Designing an antibody against a Microbacterium methyltransferase

The starting design is an antibody Fv that sits across several strands and a nearby acidic loop of protein-L-isoaspartate carboxylmethyltransferase from Microbacterium sp. Nothing here is measured in a lab: the structures and the effects of edits are all computer predictions.

Target: MAFPNAQTLQTWVDEFRDLGYPSAGTLRVLARDGDAATEDGLLTVHLADAETSIYVEPESSASERWLITLEARDEPITLDPAAMLRLAGELASVSALCAFLEARSIAARADRTA

Starting design: VH: QVQLQQSGADLVRPGASVKLSCTASGFIYTFRRLHWVKQRPEQGLEWIGRIDLVFEITKYAPKFQDKATLTADTSSNTAYLQLSSLTSEDTAVYYCGRFVEDDSWGQGTTLTVSS VL: DIVMTQSQKLMSTSVGDRVSITCKASQIIRNYLAWYQQKPGQSPKPLIYLASNRHTGVPDRFTGSGSGTDFTLTINNVQSDDLADYFCLQKFEKPKTFGAGTKLELK

A model of the two together, with the target as the first chain:
Amino acid sequence: MAFPNAQTLQTWVDEFRDLGYPSAGTLRVLARDGDAATEDGLLTVHLADAETSIYVEPESSASERWLITLEARDEPITLDPAAMLRLAGELASVSALCAFLEARSIAARADRTA
Amino acid sequence: QVQLQQSGADLVRPGASVKLSCTASGFIYTFRRLHWVKQRPEQGLEWIGRIDLVFEITKYAPKFQDKATLTADTSSNTAYLQLSSLTSEDTAVYYCGRFVEDDSWGQGTTLTVSS
Amino acid sequence: DIVMTQSQKLMSTSVGDRVSITCKASQIIRNYLAWYQQKPGQSPKPLIYLASNRHTGVPDRFTGSGSGTDFTLTINNVQSDDLADYFCLQKFEKPKTFGAGTKLELK
């Protein structure tokens, strides 16, 4: 049903942070065409040790499912075990955020139909 | 299809600074990183560095670390290459490009440094 | 820095010929090698990525081969439109580095 605009997505991301979850890396919420009130939101994350960006967005306007896309890299990376462990933590936090966003999407749909 | 539009040719004096631009159009979330390349006829192509347009995270080739500054304006999908303390060695064509799957290059900006 | 060497600066050919342009890396770069075509006054046009894969719209007479340190761009049945500069780029590590280029001209 309702696809969160960038303003709504920013609100949900802020609520997630207030719950005290571990950092999910550096996060930015974008409006697809720059108007936060009317354009669909896109969550971007920078994974520092992997030097890799990811996108987080709903599967479709009709879906509460959130998907994570890892963008192709410019070159290969090599990580030591500590950097690999930090990356694993960042990925876990992104997955938790996606679960949170799914819950918010379900709640928002229920409110609109009620 | 990402399209890259670069600023026009520029003629500047030695010692000055210049700021070149590269504006991306297309799908915003698929256009994250821009690379800058310098081309001179006798020295060929040299990679200057790259910038992430959203986070402004930069990497520079060591040769350009004190010459070039990469910045971005996320709201306009525009990357900037600033060159400082210009000399005749900075006379070149400068390209911006995306070097992953689609591999797109801007049209190039000719910079001439002349006294 | 990884040095990319194109030992042939200039190659003369005739329409219909088969031409091979070489590129050698100073260290192993696996298959992280791209080929570009550039005509005077134009920006580079991508031909080959990951050593052997043609970009969309590139004619199949252009073939990339090699891995490790030794790479070849082969142009079969050369056309007059293929007369240009050709250069390689390694994408294995930073800084990204280019070959000096090989100019292909009509005999």
């Amino acid at each position: 049903m309702a696809f969160p605009n960038a303003q709504t997505l920013q609100t949900w991301v802020d609520e997630f942070r207030d719950l005290g979850y571990p950092s999910a890396g550096t996060l930015r919420v974008l409006a697809r065409d720059g108007d936060a009130a009317t354009e669909d939101g896109l969550l971007t994350v920078h994974l520092a040790d992997a030097e890799t960006s990811i996108y987080v967005e709903p599967e479709s306007s009709a879906s509460e499912r959130w998907l994570i896309t890892l963008e192709a890299r410019d070159e290969p990376i090599t990580l030591d075990p500590a950097a690999m462990l930090r990356l694993a933590g960042e990925l876990a936090s992104v997955s938790a955020l996606c679960a949170f966003l799914e819950a918010r999407s379900i709640a928002a749909r229920a409110d609109r139909t009620a | 299809q990402v399209q890259l539009q670069q600023s026009g040719a520029d003629l500047v004096r030695p010692g000055a600074s210049v700021k070149l631009s590269c504006t991306a159009s297309g799908f915003i979330y698929t256009f994250r990183r821009l690379h800058w390349v310098k081309q001179r006829p006798e020295q060929g192509l040299e990679w200057i560095g790259r910038i992430d347009l959203v986070f402004e995270i930069t990497k520079y080739a060591p040769k350009f670390q004190d010459k070039a500054t990469l910045t971005a304006d996320t709201s306009s999908n525009t990357a900037y290459l600033q060159l400082s303390s210009l000399t005749s060695e900075d006379t070149a064509v400068y390209y911006c490009g995306r070097f992953v799957e689609d591999d797109s290059w801007g049209q190039g900006t000719t910079l001439t440094v002349s006294s | 820095d990884i040095v990319m060497t194109q030992s042939q600066k200039l190659m003369s050919t005739s329409v219909g010929d088969r031409v091979s342009i070489t590129c050698k890396a100073s260290q192993i770069i696996r298959n992280y090698l791209a080929w570009y075509q550039q005509k005077p006054g134009q920006s580079p046009k991508p031909l080959i990525y990951l050593a052997s894969n043609r970009h969309t719209g590139v004619p199949d007479r252009f073939t990339g081969s090699g891995s490790g340190t030794d790479f070849t761009l082969t142009i079969n049945n050369v056309q007059s439109d293929d007369l240009a500069d050709y250069f390689c780029l390694q994408k294995f590590e930073k800084p990204k580095t280019f070959g000096a280029g090989t100019k292909l001209e009509l005999k």

Numbering runs sequentially along each chain. Antibody residues carry VH or VL, and all others belong to the target. CDR-H1 and CDR-H2 cover the strands, with VH Tyr29 and VH Arg32 against target Tyr55 and VH Phe55 between Arg28 and His46. Antibody arginines and lysines meet Glu51, Asp74 and Glu75, while VL aromatics rest on Pro76. Each round edits the baseline, the best design so far.

1. What does VH Tyr29Trp + Phe55Val + Glu101Phe do? VH Tyr29 lies on Leu42 and Tyr55, VH Phe55 covers Thr26, Arg28 and Thr44 through His46, and VH Glu101 grazes Ala72. Result: predicted binding is far weaker. The model cannot place the variant with confidence, so no contacts explain the loss.

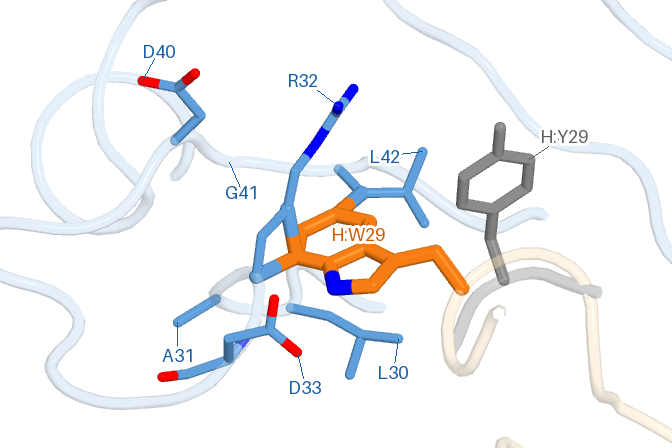
VH Tyr29Trp near target Leu30, Arg32 and Leu42, with the old side chain gray, the new one orange and target residues blue. Dashes in these pictures mark polar contacts in a single prediction; the text goes by what most predictions agree on, which may be fewer bonds.

2. How does VH Arg32Phe + VH Glu101Tyr + VL Phe92Tyr fare? VH Arg32 lies against Thr44, Ser53, Tyr55 and Glu71, hydrogen bonding to Ser53. VH Glu101 skims Ala72, and VL Phe92 rests on Pro76. Result: predicted affinity is about the same, and the baseline stays. VH Phe32 covers the same patch without that bond, and VL Tyr92 keeps Pro76. VH Tyr101 bonds to the Ala72 backbone, while VH Tyr29 loses its backbone bond to Tyr55. Gains and losses may cancel.

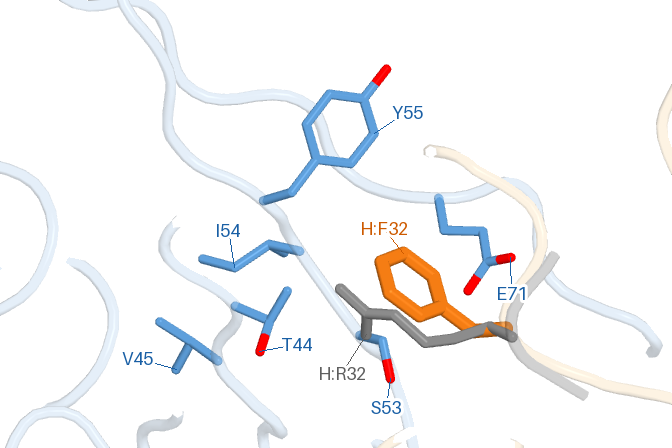
VH Arg32Phe beside target Thr44, Ser53, Tyr55 and Glu71.

3. What follows from VH Arg32Lys + Phe55Leu + Val100Ile? The first two residues cover neighboring strand patches, and VH Val100 brushes Ala72 through Asp74. Result: the variant is predicted to bind worse. VH Lys32 hardly reaches Glu71, and VH Leu55 retains only Arg28 and His46. VH Ile100 settles on Asp74, but that probably cannot repay the lost strand coverage.

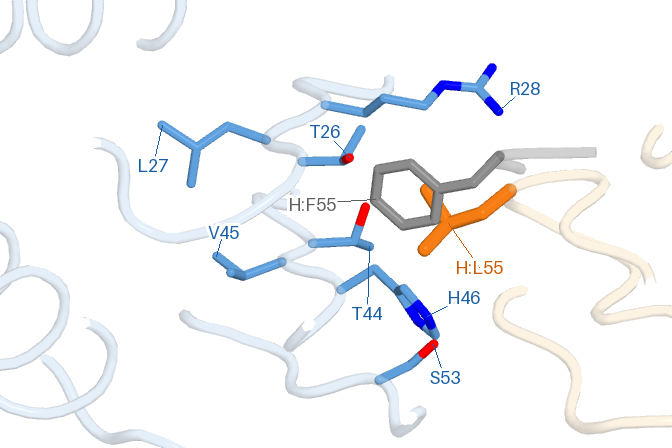
VH Phe55Leu near target Thr26, Arg28, Thr44 and His46.

4. What about VH Arg32Phe + Asp52Asn? Both original side chains hydrogen bond to Ser53. Result: predicted affinity is higher, and this becomes the baseline. VH Phe32 fills the arginine's patch, and VH Asn52 keeps the Ser53 bond without a charge. VH Thr30 replaces VH Tyr29 against Tyr55, framework VH Thr74 bonds to Arg28, and VL Lys96 adds a salt bridge to Asp74. Neutral side chains may suit this partly buried spot, though neither edit is tested alone.

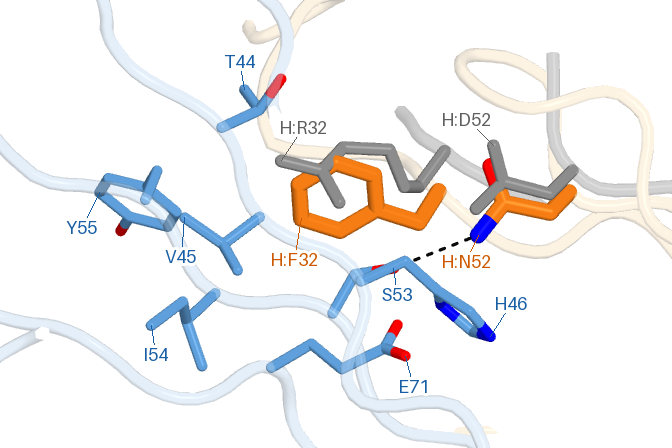
VH Arg32Phe + Asp52Asn by target Thr44, Ser53, Tyr55 and Glu71.

5. How does VH Arg33His + VL Lys91Phe compare? VH Arg33 bonds to the Glu51 backbone and forms salt bridges with Glu71 and Asp74, despite the like charge of Arg73 nearby. VL Lys91 only skirts Asp74 through Pro76. Result: predicted binding is much weaker. Both replacements make just faint contact. The shorter, mostly neutral histidine gives up the bridges, a likely cause, although losing the lysine's charge could also matter.

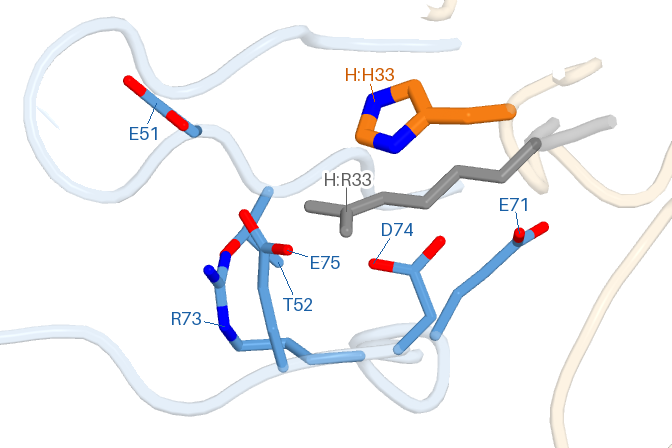
VH Arg33His near target Glu51, Glu71, Arg73 and Asp74.

6. What happens with VL Tyr32Phe + Phe92His? Both original rings lean on Pro76. Result: predicted binding is essentially unchanged, so the baseline stands. VL Phe32 still sits on the proline, while VL His92 only brushes it and Glu75. Neither the hydroxyl of VL Tyr32 nor a snug fit at VL 92 appears essential.

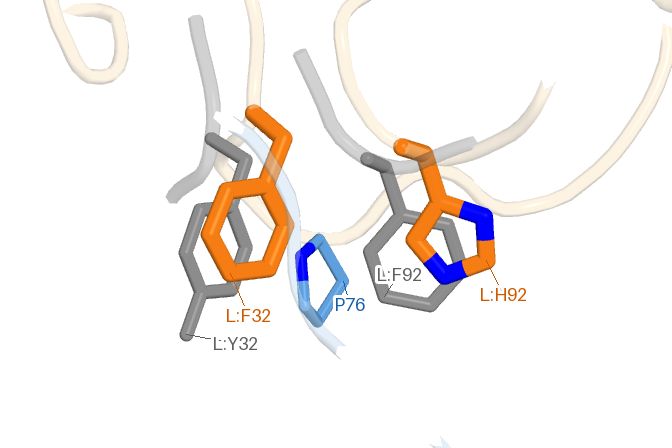
VL Tyr32Phe + Phe92His beside target Pro76.

7. Where does VH Arg33Asn + VH Val54Ile + VL Phe92Gln lead? VH Arg33 bridges Glu71 and Asp74, VH Val54 touches Leu30 and bonds through its backbone to Arg28, and VL Phe92 meets Pro76. Result: predicted affinity is lower. VH Ile54 preserves the valine's contacts, and VL Gln92 drifts off Pro76. VH Asn33 hydrogen bonds to Asp74, but a neutral amide cannot form salt bridges, which plausibly explains the decline. VL Lys96 also loses its bridge to Asp74.

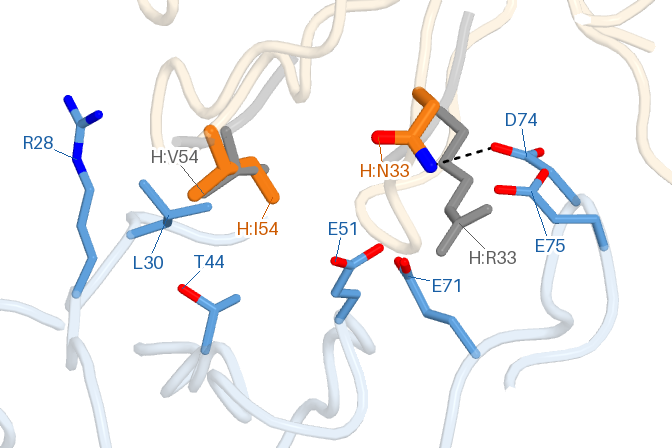
VH Arg33Asn + Val54Ile with target Arg28, Leu30, Glu51, Glu71 and Asp74.

8. What is the effect of VH Phe32Leu + Arg50Lys + Ile57Arg? VH Phe32 spans Thr44, Ser53, Tyr55 and Glu71, VH Arg50 pairs with Glu51, Asp74 and Glu75, and VH Ile57 touches His46. Result: the combination is predicted to diminish binding. VH Leu32 holds only Glu71, and VH Lys50 lets go of Glu51. These losses seem to outweigh a new hydrogen bond from VH Arg57 to His46.

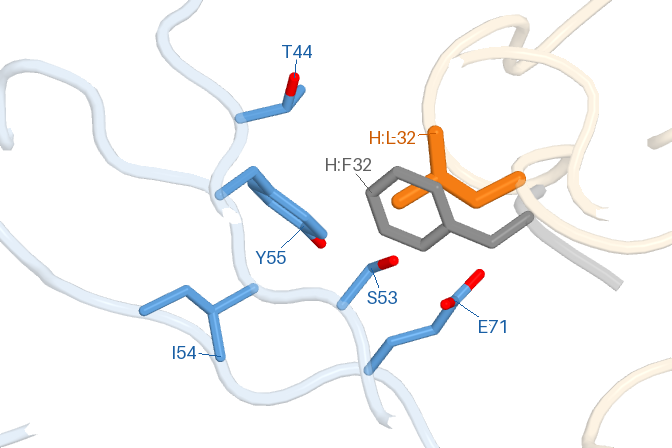
VH Phe32Leu near target Thr44, Ser53, Tyr55 and Glu71.

9. What comes of VH Asn52Ser + VL Tyr32Phe? The asparagine bonds to Ser53, and the tyrosine rests on Pro76. Result: predicted binding is weaker. VL Phe32 keeps its contact, as in round 6, so suspicion falls on VH Ser52, apparently too short for the bond. VH Phe32 also slips off Thr44 and Ser53 as VH Phe31 moves onto the strands.

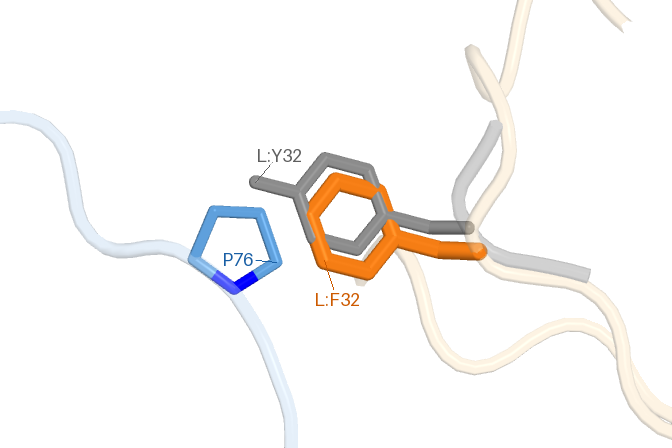
VL Tyr32Phe next to target Pro76.

10. How does VH Thr30Arg + VL Lys96Asn perform? VH Thr30 touches Tyr55, while VL Lys96 bridges Asp74 and Glu75 and bonds to the Asp74 backbone. Result: the design is predicted to bind worse. VH Arg30 gains a salt bridge to Glu57, but VL Asn96 makes no lasting contact, and VH Phe32 leaves Tyr55 and Glu71. The new bridge probably cannot replace the lysine's hold on the acidic loop.

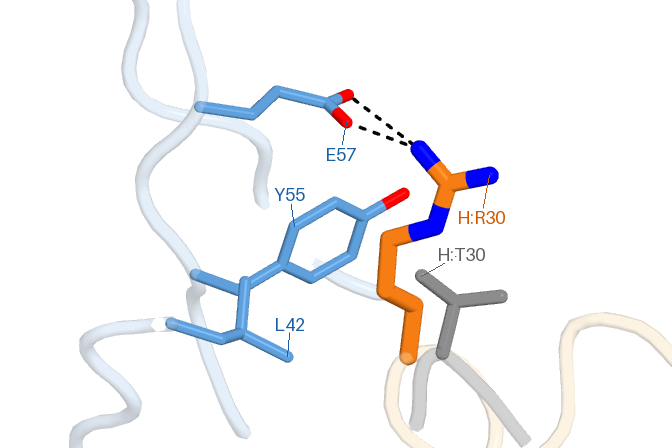
VH Thr30Arg by target Leu42, Tyr55 and Glu57.

11. What does VH Thr30Pro + VL Lys94Pro bring? The threonine lies against Tyr55, and the lysine forms salt bridges with Glu51 and Glu75. Result: the pair is predicted to boost binding and is carried forward. VH Pro30 nestles against Leu30 and Leu42, VH Tyr29 returns to Tyr55, and VL Pro94 sits against Glu75. Nonpolar contact and stiffer loops may both help. The lost bridges are affordable here, perhaps because VH Arg50 serves the same glutamates.

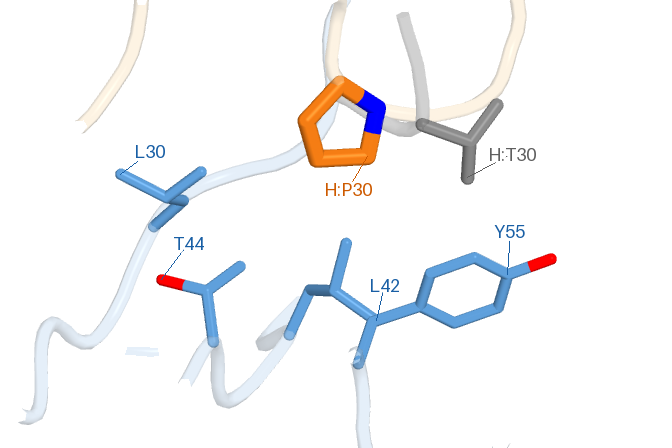
VH Thr30Pro near target Leu30, Leu42 and Tyr55.

12. What about VH Tyr29Trp + Arg50Asn + Phe55Leu? VH Tyr29 now lies on Tyr55 and bonds to Glu57, VH Arg50 bridges Glu51 and Glu75, and VH Phe55 covers Thr26 through Arg28 and Thr44 through His46. Result: predicted affinity is far lower. No reliable pose emerges, so the cause is uncertain. Like round 1, this combines tryptophan at VH 29 with removal of the ring at VH 55.

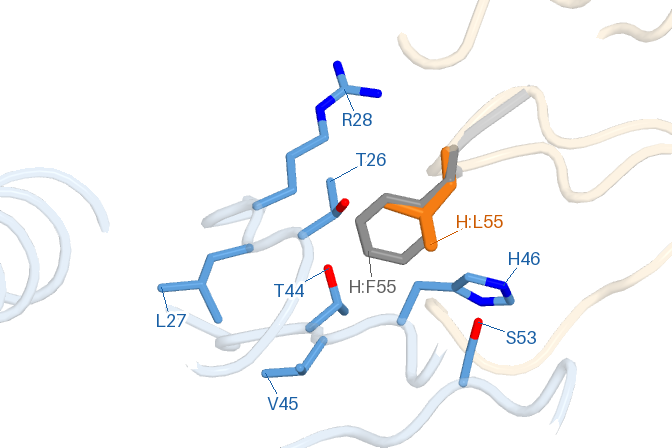
VH Phe55Leu, laid onto the earlier design's pose, near target Thr26, Arg28, Thr44 and His46.

13. How does VL Tyr32Asp + Lys96Ser turn out? The tyrosine meets Pro76, and the lysine engages Asp74 and Glu75. Result: the variant is predicted to bind much worse. VL Asp32 still touches Pro76, but VL Ser96 has no stable partner. Removing a positive charge and adding a negative one likely both sit badly beside this acidic loop.

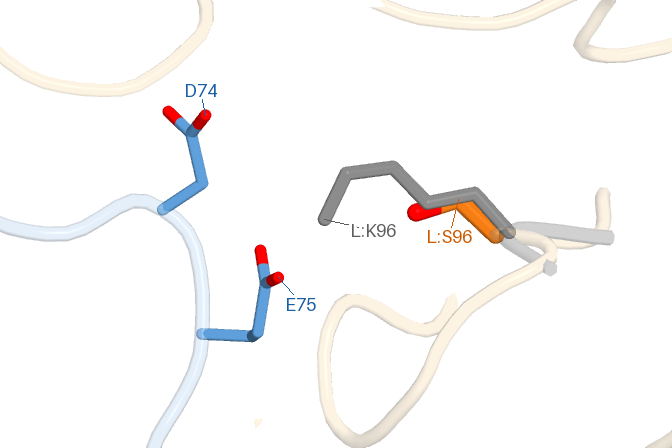
VL Lys96Ser facing target Asp74 and Glu75.

14. What follows from VH Tyr29Lys + Val54Ala? VH Tyr29 contacts Tyr55 and Glu57, and VH Val54 fits against Arg28 and Leu30. Result: predicted affinity is lower. VH Lys29 scarcely meets Tyr55 and forms no bridge to Glu57. VH Ala54 keeps the backbone bond to Arg28 but loses the side-chain packing, and VH Pro30 leaves Leu30. Thinner nonpolar coverage is a reasonable explanation.

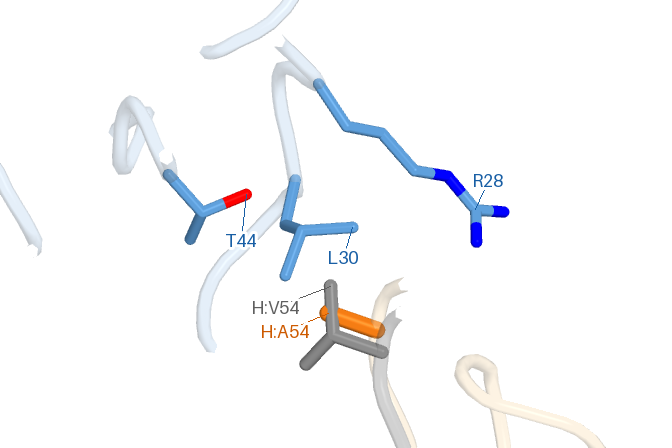
VH Val54Ala near target Arg28, Leu30 and Thr44.

15. What does VH Phe32Tyr + Arg33Tyr + Asn52Ser do? VH Phe32 covers Thr44, Ser53, Ile54 and Glu71, VH Arg33 bridges Glu71, Asp74 and Glu75, and VH Asn52 bonds to Ser53. Result: these edits are predicted to diminish binding sharply. VH Tyr32 just grazes Glu71, VH Tyr33 keeps only the bond to the Glu51 backbone, and VH Ser52 loses touch. The added hydroxyl at VH 32 may not fit, but any of these losses could contribute.

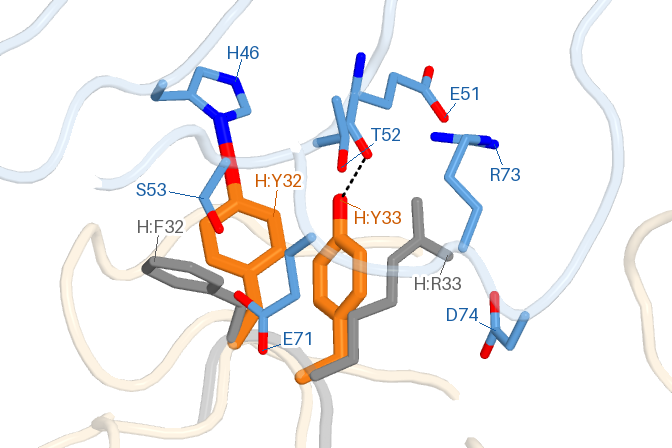
VH Phe32Tyr + Arg33Tyr with target Glu51, Ser53, Glu71 and Asp74.

16. How does VH Phe55Val + VL Tyr32Ser fare? The phenylalanine lies across the strands carrying Arg28 and His46, and the tyrosine rests on Pro76. Result: predicted binding is weaker. VH Val55 reaches only Thr26 and His46, VL Ser32 hardly touches Pro76, and the bond from VH Thr74 to Arg28 disappears. The small side chains seem unable to cover what the rings do.

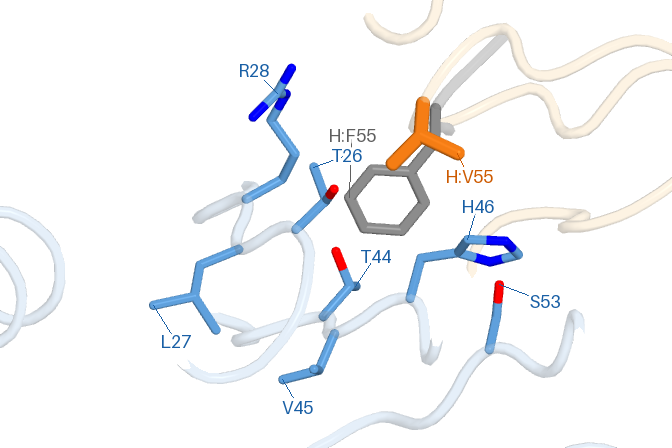
VH Phe55Val near target Thr26, Arg28, Thr44 and His46.

17. What happens with VH Phe27Trp + Phe55Met? VH Phe27 has no regular target contact, whereas VH Phe55 spreads over both of those strands. Result: predicted affinity is much lower. VH Met55 keeps Thr26, Arg28 and His46 but loses Leu27, Thr44 and Val45, suggesting that a flexible chain poorly imitates a flat ring. VH Trp27 stays off the target yet may distort CDR-H1, since VH Pro30 and VH Phe32 also shed contacts.

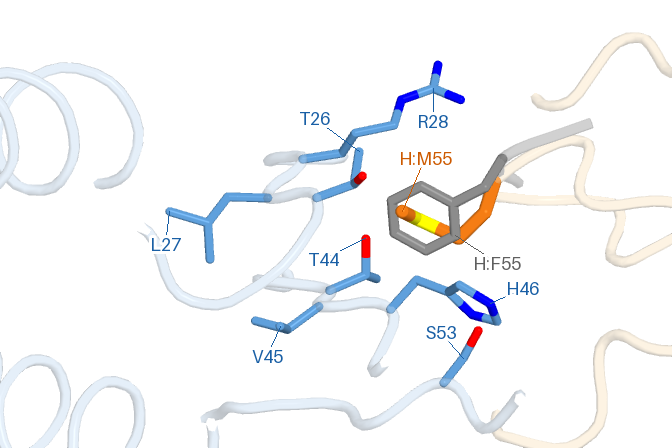
VH Phe55Met beside target Thr26, Leu27, Arg28, Thr44 and His46.

18. What comes of VH Phe31Ile + VH Leu53Pro + VL Phe92Tyr? Neither VH residue consistently touches the target, and VL Phe92 leans on Pro76. Result: predicted binding is stronger, making this the baseline. VL Tyr92 keeps Pro76, and both new VH residues remain out of contact. The contacts do not explain the gain, though better-shaped loops are a possibility.

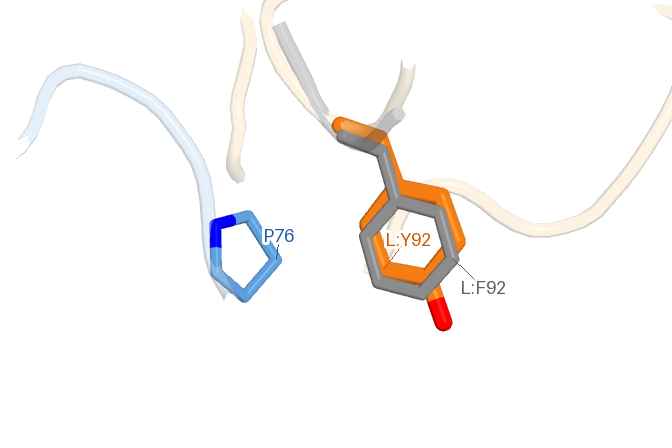
VL Phe92Tyr against target Pro76.

The best design is that of round 18, which has a confidently modelled interface and is predicted to bind far better than the start. It carries VH Thr30Pro + Phe31Ile + Arg32Phe + Asp52Asn + Leu53Pro and VL Phe92Tyr + Lys94Pro.

Final design: VH: QVQLQQSGADLVRPGASVKLSCTASGFIYPIFRLHWVKQRPEQGLEWIGRINPVFEITKYAPKFQDKATLTADTSSNTAYLQLSSLTSEDTAVYYCGRFVEDDSWGQGTTLTVSS VL: DIVMTQSQKLMSTSVGDRVSITCKASQIIRNYLAWYQQKPGQSPKPLIYLASNRHTGVPDRFTGSGSGTDFTLTINNVQSDDLADYFCLQKYEPPKTFGAGTKLELK

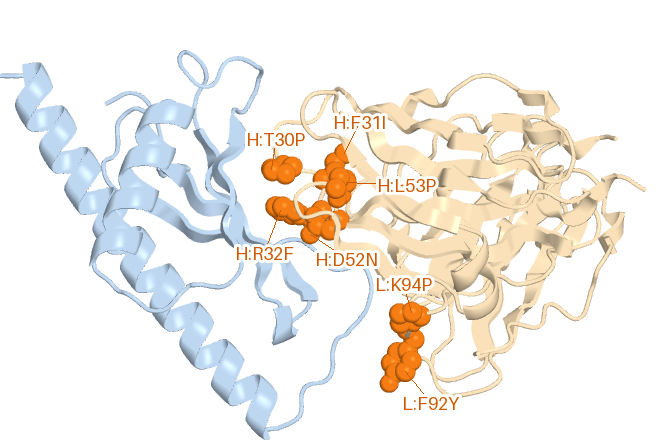
The whole final complex, with the target pale blue, the antibody pale orange and side chains that differ from the start as orange spheres.

What does this target want? Since edits always come in groups, individual preferences are inferences. On the strands, the predictions favor broad, flat side chains: VH Phe55 between Arg28 and His46, VH Phe32 over Thr44 and Ser53, and VH Tyr29 at Tyr55 and Glu57. They also favor compact nonpolar residues near Leu30, such as VH Pro30 and VH Val54, and an amide at VH 52 that reaches Ser53.

Around Glu51, Glu71, Asp74 and Glu75, the predictions favor long, positive side chains at VH 33, VH 50 and VL 96, while VL 94 can take proline. Beside Pro76, they favor a ring at VL 32 and allow some variety at VL 92. They argue against replacing the ring at VH 55, using lysine, leucine or tyrosine at VH 32, shortening VH 52 to serine, and stripping the key positive charges or adding an acid near the acidic loop.